Target, a DUF1064 domain-containing protein: MNATEAKFANYLRGLEITGEILWWRHEGIKLQLADNTTLNVDFNVMYADGLLVMIDVKGAKAIIEEDAKVKMKVAAEQFPFVFRYAFPRQKKDGGGWIIEEI

Starting design, an 80-residue minibinder: QRSKRELAALIASVLMRIVAAQGYRVTVDNEAAVSGSAPNLAPGRNFTVGANRVPTAADRRETERLERELAELRRELRRL

A model of the two together, with the target as the first chain:
């Protein structure tokens, strides 16, 4: 788990305390998209409304690679899970996390 | 009466059955490493759900049934 992911895990612990999520795992589910092509999303999160959300954590929005975006979009069309990106909000904009839908 | 955590476990189970019926494949890591708060999603350390195959008509009917069950579980969860 890298430093950005560790900070996100702490954020998830806070959401669990407030009841917004019911549980979370780090890299608990690997998806097979095709032969020799898999996707291991950073976090698997059960929200209080019953959505199982796969969240990929990035240090900034600008560094999301095109092939990573394609894998997430393909996964969102194939699997019955919800897929999102998370990245830090800059301190000048209030801090915290920006969560975006795929 | 089922708790929020029990309903969440049932929802995860139904989702995994939908994956299998659709002919998709996931690998679930239930290793004892402390990297989250999730219950075991499946028995054992690593568990493969589904087979890479074309779904049959029976699989499609099963998927539709499971999607209805999923919607009912989610409605029940919202009432808590």
């Amino acid at each position: 788990m890298n430093a950005t992911e560790a900070k996100f895990a702490n954020y998830l612990r806070g959401l669990e305390i407030t009841g917004e999520i019911l549980w979370w795992r780090h890299e608990g589910i690997k998806l097979q998209l095709a032969d020799n092509t898999t996707l291991n999303v950073d976090f698997n999160v059960m929200y209080a409304d019953g959505l199982l959300v796969m969240i990929d954590v990035k240090g900034a929005k600008a560094i999301i690679e095109e092939d990573a975006k394609v894998k997430m979009k393909v996964a969102a069309e194939q699997f019955p899970f919800v897929f999102r990106y998370a990245f830090p909000r800059q301190k000048k904009d209030g801090g915290g996390w920006i969560i975006e839908e795929i | 009466q089922r708790s929020k955590r029990e309903l969440a476990a049932l929802i995860a189970s139904v989702l995994m059955r939908i994956v299998a019926a659709q002919g998709y494949r996931v690998t679930v890591d239930n290793e004892a490493a402390v990297s989250g708060s999730a219950p075991n999603l499946a028995p054992g350390r690593n568990f493969t759900v589904g087979a890479n195959r074309v779904p049959t008509a029976a699989d499609r009917r099963e998927t539709e049934r499971l999607e209805r069950e999923l919607a009912e579980l989610r409605r029940e969860l919202r009432r808590l």

The binder's first helix covers a hydrophobic target patch around Leu52, Phe79, Pro80 and Phe81. A binder strand and loop hydrogen-bond to the target backbone between Trp24 and Gln32, and the second helix meets target Leu22, Asp49 and Gly50. All structures and binding changes are computational predictions, unconfirmed by measurement. Each round alters the baseline, the best binder so far.

## Round 1

Leu15→Tyr replaces a helix residue touching target Leu52, Pro80 and Phe81, while Arg74→Leu replaces one hydrogen-bonded to the target Gly50 backbone. Predicted binding is reduced, and the baseline stands. The binder shifts, Tyr15 trades target Pro80 for Met46, and Leu74 loses the hydrogen bond. Either substitution could be responsible.

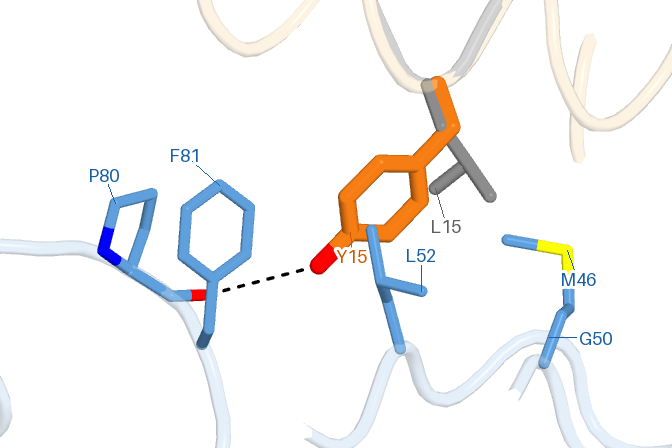
Leu15→Tyr near target Met46, Leu52, Pro80 and Phe81, with the old side chain gray, the new one orange and target residues blue. Here and below, any dashes link polar atoms that lie close in one sampled model; the description keeps to bonds found in a majority of the models.

## Round 2

Met16→Ser and Ile18→Met alter helix residues contacting target Phe81 and Pro80, respectively. The pair is predicted to destabilize the complex and is dropped. Met18 still reaches target Pro80, but Ser16 has no lasting partner, and binder Ser35 and Ser37 lose hydrogen bonds. Reduced hydrophobic cover at position 16 may contribute.

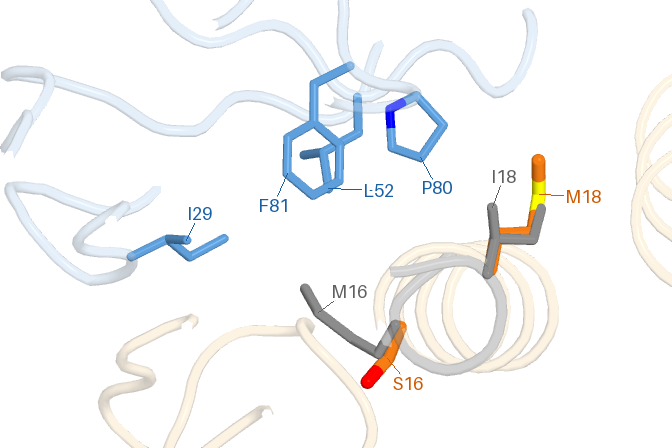
Met16→Ser and Ile18→Met with target Ile29, Leu52, Pro80 and Phe81.

## Round 3

Leu15→Ala changes the leucine on the hydrophobic patch, and Pro39→Val a loop residue against target Trp23. Predicted binding falls sharply, so neither is kept. Neither new residue holds a contact, and the loop loses hydrogen bonds. Alanine is probably too short, and proline may help shape the loop.

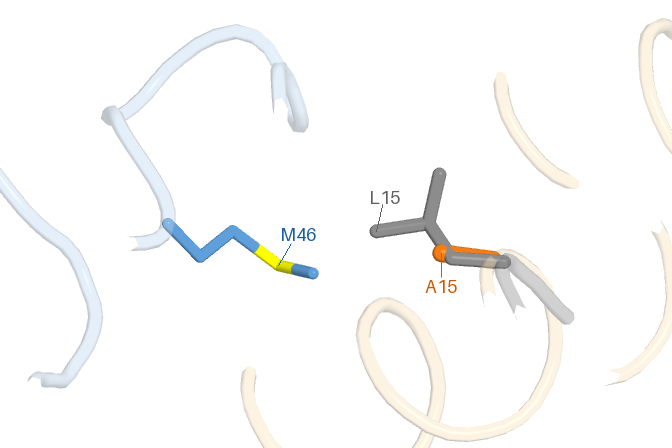
Leu15→Ala with target Met46, the old binder overlaid on the new pose.

## Round 4

Ala8→Leu enlarges a helix residue that grazes target Leu22, Trp23 and Met46; Arg74→Leu again replaces the partner of target Gly50. The variant is predicted to destabilize the complex strongly and is discarded. Leu8 contacts target Leu22, but the binder moves, and its Leu15 and Ile18 leave target Pro80. That displacement may outweigh the added packing.

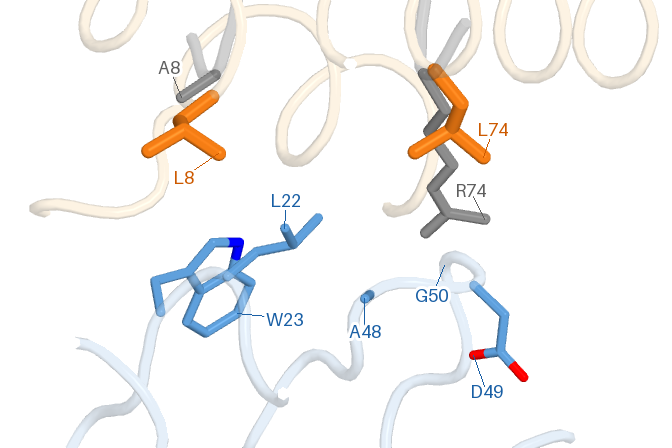
Ala8→Leu and Arg74→Leu with target Leu22, Trp23, Asp49 and Gly50.

## Round 5

Ser37→Asn alters a loop residue hydrogen-bonded to target Glu16 and Trp24, and Arg74→Val the one bonded to target Gly50. Predicted binding is greatly reduced, leaving the baseline in place. In a shifted pose, Asn37 disengages and Val74 only brushes target Asp49. Losing two polar anchors is a plausible cause.

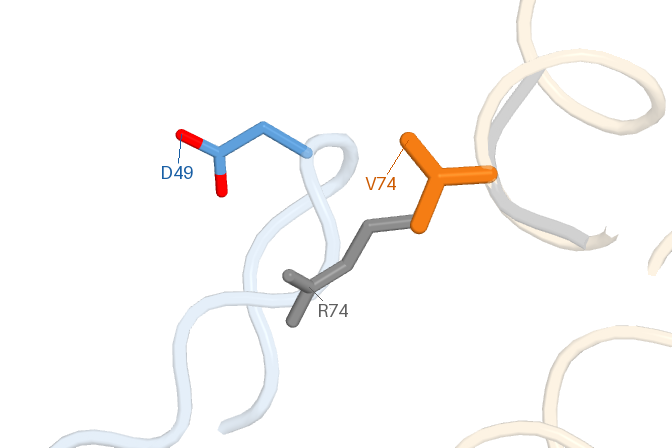
Arg74→Val beside target Asp49.

## Round 6

Lys4→Tyr changes a helix residue at the edge of target Leu22, while Ser37→Tyr replaces the serine bonded to target Glu16 and Trp24. A large predicted loss of binding rules out the pair. Tyr4 rests on target Leu22, but Tyr37, like asparagine before it, finds no stable contact, suggesting that this loop position suits a small hydroxyl side chain.

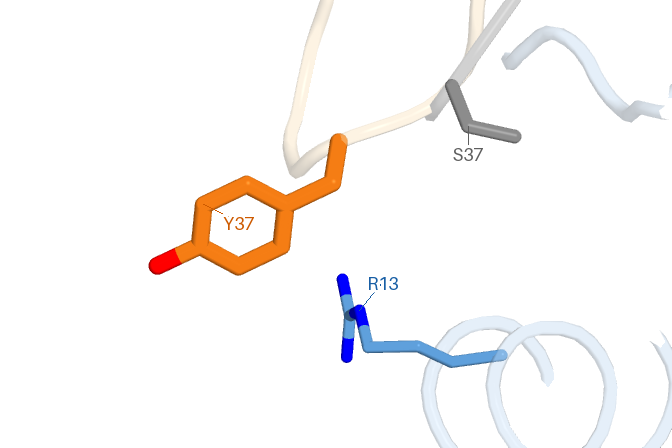
Ser37→Tyr with target Arg13.

## Round 7

Val19→Tyr alters a contact with target Phe79, Pro80 and Phe81, and Leu77→Tyr one with target Leu22 and Asp49. Together they are predicted to destabilize the complex severely and are rejected. The binder cannot be placed reliably, so its contacts are unknown; crowding by the larger rings is one possibility.

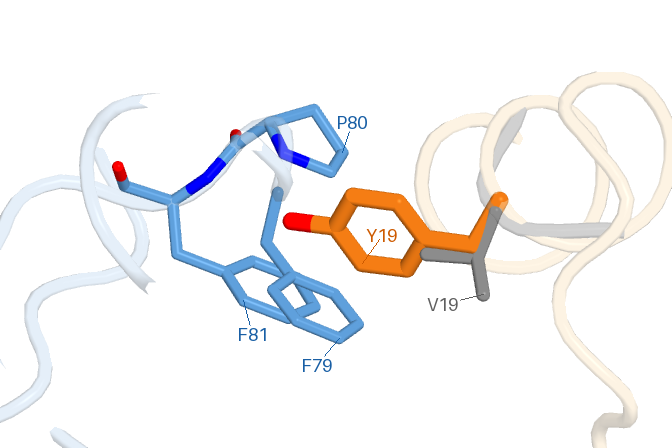
Val19→Tyr overlaid on the baseline pose, with target Phe79, Pro80 and Phe81.

## Round 8

Leu15→Met changes the leucine on the hydrophobic patch. Ala38→Tyr replaces a loop residue lying against target Trp23 and Arg25 and backbone-bonded to target Trp24. Predicted binding is much reduced, and the baseline is retained. Met15 preserves leucine's three partners while Tyr38 loses alanine's, which points to bulk at position 38 without isolating it.

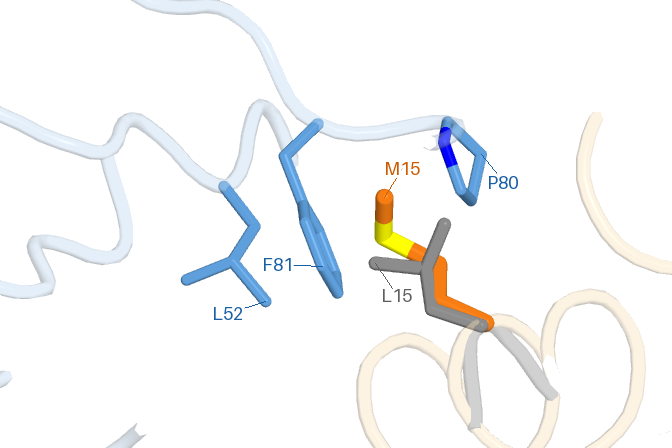
Leu15→Met against target Leu52, Pro80 and Phe81.

## Round 9

Thr27→Arg alters a strand residue paired with the target Lys30 backbone, and Arg74→Met replaces the hydrogen-bond donor to target Gly50. The pair lowers predicted binding and is set aside. Both bonds disappear, and a shift takes binder Leu15 off target Leu52 and Pro80. Every Arg74 replacement so far accompanies a shift, suggesting that arginine helps position the binder.

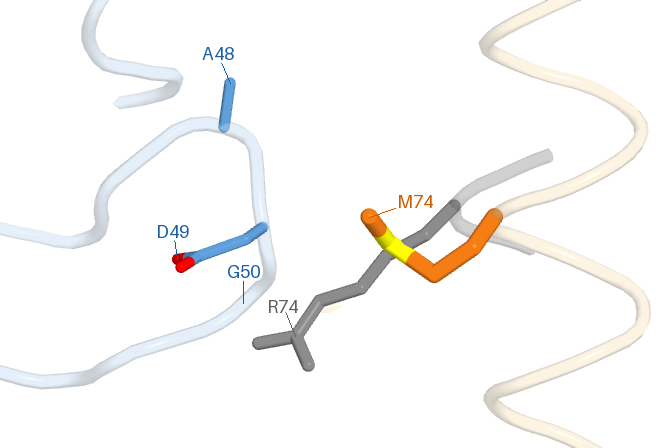
Arg74→Met with target Ala48, Asp49 and Gly50.

## Round 10

Ala12→Met lengthens a helix residue that scarcely reaches target Trp23 and Met46; Asn52→Arg changes a loop residue in marginal contact with target Asp35. The pair is predicted to stabilize the complex and becomes the baseline. Met12 nestles against target Trp23, Ile29 and Leu52, whereas Arg52 has no persistent contact in this model. The flexible, nonpolar methionine probably fills unused space, although it is not tested alone.

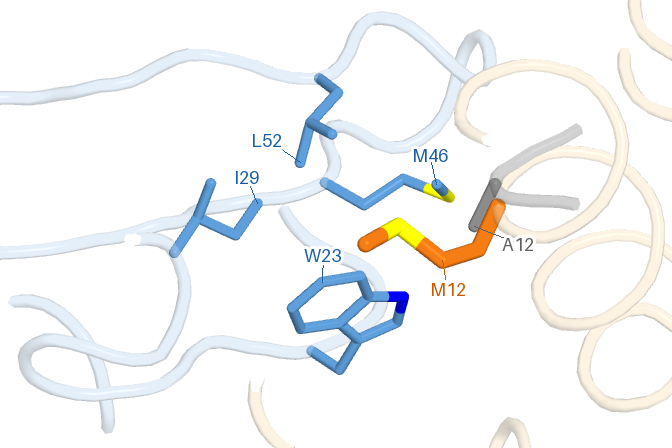
Ala12→Met among target Trp23, Ile29, Met46 and Leu52.

## Round 11

Gln22→Asn shortens a helix residue skirting target Gln78 and Pro80, and Phe47→Tyr modifies a strand residue backbone-bonded to target Gly28 and Lys30. Predicted binding is essentially unchanged, and neither is adopted. Tyr47 adds a contact with target Ile29 and keeps both bonds, consistent with a conservative change at a position that binds through its backbone.

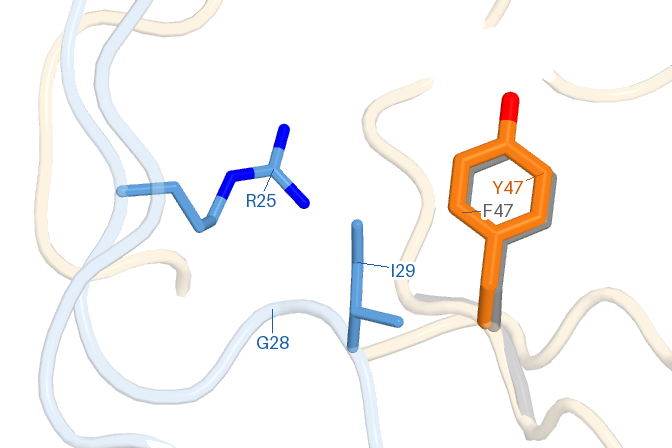
Phe47→Tyr with target Arg25, Gly28 and Ile29.

## Round 12

Leu15→Lys replaces a contact with target Leu52 and Pro80. Val49→Lys alters a strand residue touching target Leu31 and Phe79 and backbone-bonded to target Lys30 and Gln32. Predicted binding drops steeply, and the baseline holds. No dependable pose emerges, but burying two charges against nonpolar surfaces is likely costly.

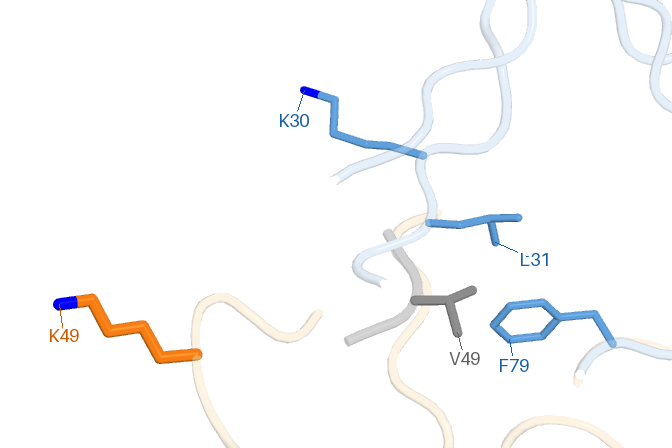
Val49→Lys overlaid on the baseline pose, with target Lys30, Leu31 and Phe79.

## Round 13

Arg45→Trp changes a loop residue lightly touching target Arg25 and Gly28, and Asn46→Ser one resting on target Gly28. The predicted stability of the complex stays about the same, as does the baseline. Trp45 lies against target Arg25 and Ser46 keeps its contact, while binder Ser37 loses one hydrogen bond to target Trp24. These effects may offset each other.

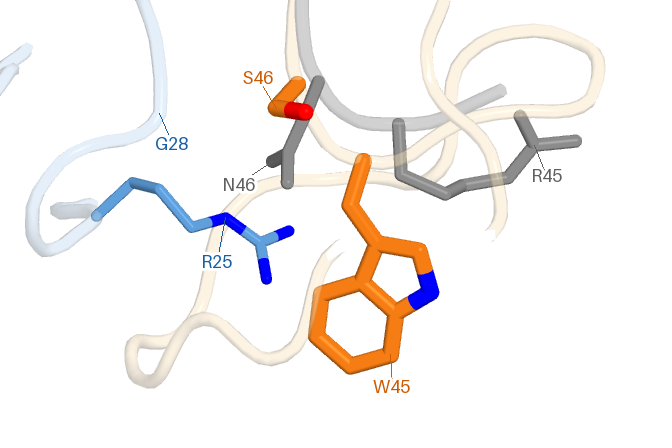
Arg45→Trp and Asn46→Ser with target Arg25 and Gly28.

## Round 14

Val26→Ala trims a strand residue with no stable contact in the baseline, and Ser35→Glu alters a loop residue backbone-bonded to target His26. Predicted binding is improved, and both are carried forward. Glu35 retains that bond, touches target Met1 and forms a salt bridge with target Arg13; Ala26 only skims target Ile29, Lys30 and Leu31. The charge pair is the likelier explanation, though the two effects are not separated.

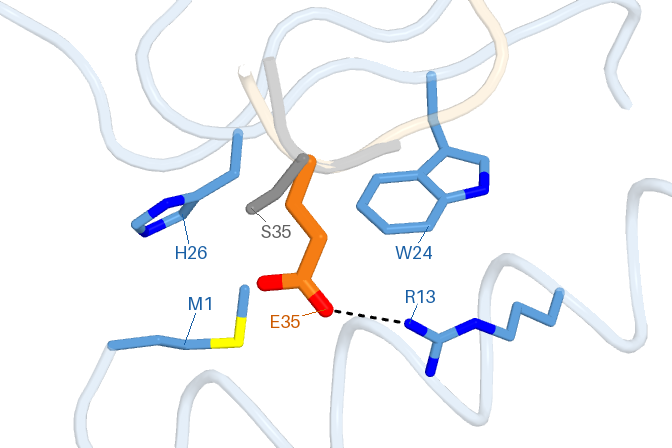
Ser35→Glu with target Met1, Arg13, Trp24 and His26.

## Round 15

Val28→Ile changes a strand residue grazing target Gly28, and Phe47→Val one that now lacks a regular partner. The variant is predicted to destabilize the complex and is not kept. Val47 makes backbone bonds to target Gly28 and Lys30, but Ile28 holds no contact, and binder Met12 and Met16 lose target Ile29 and Phe81, respectively. Altered strand packing may disturb the helix.

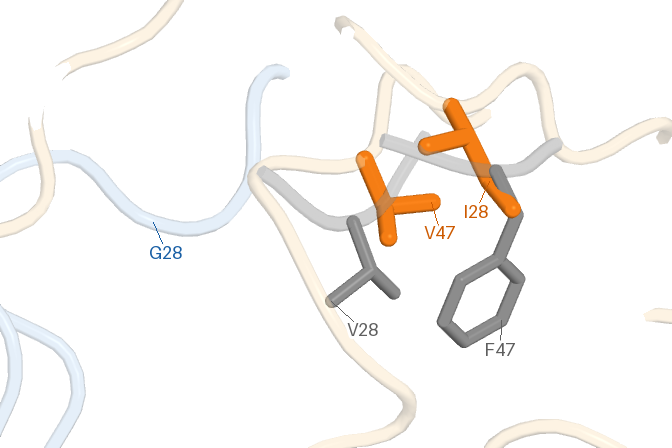
Val28→Ile and Phe47→Val with target Gly28.

## Round 16

Gln22→Glu adds a charge at the fringe of target Gln78 and Pro80, while Leu41→Ile changes a loop residue currently without lasting contact. Predicted binding is reduced, so the baseline remains. Glu22 stays peripheral and Ile41 just reaches target Arg25; these contacts do not explain the result.

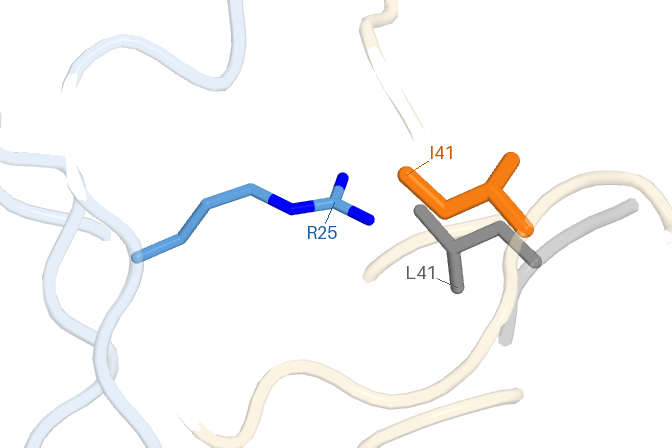
Leu41→Ile near target Arg25.

## Final design and target preferences

The best design comes from round 14. It carries Ala12→Met, Val26→Ala, Ser35→Glu and Asn52→Arg, and its predicted binding is greatly improved over the start. In its confidently modelled interface, Arg52 also contacts target Gln32 and Ala34 and hydrogen-bonds to the target Leu33 backbone.

Final sequence: QRSKRELAALIMSVLMRIVAAQGYRATVDNEAAVEGSAPNLAPGRNFTVGARRVPTAADRRETERLERELAELRRELRRL

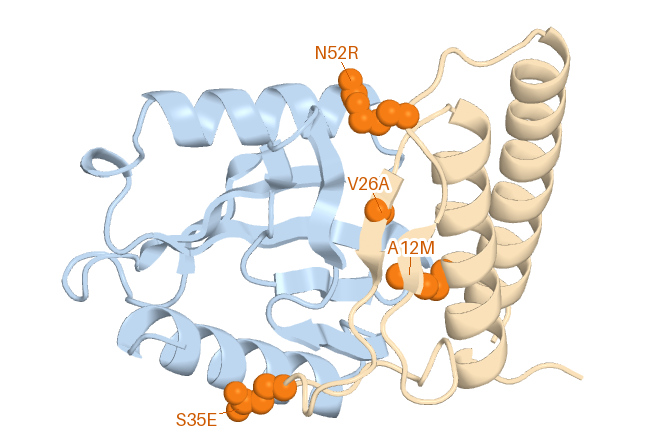
The final complex, with the target pale blue, the binder pale orange and side chains that differ from the start as orange spheres.

Because substitutions come in pairs, preferences at single positions are inferences. The predictions favor nonpolar, nonaromatic side chains on the binder's first helix: Met12 against target Trp23, Ile29 and Leu52, and Leu15, Met16 and Val19 over the patch around target Phe81. They also favor intact backbone pairing through binder Arg25 and Thr27. In the binder loop, they prefer an acidic residue at 35 facing target Arg13, a small hydrogen-bonding Ser37, and compact Ala38 and Pro39 against target Trp23. On the second helix, Arg74 appears to anchor the pose through the target Gly50 backbone.

The predictions disfavor positive charge at binder positions 15 and 49, short side chains at 15 or 16, larger ones at 37 or 38, tyrosines at 19 and 77 together, and nonpolar replacements for Arg74.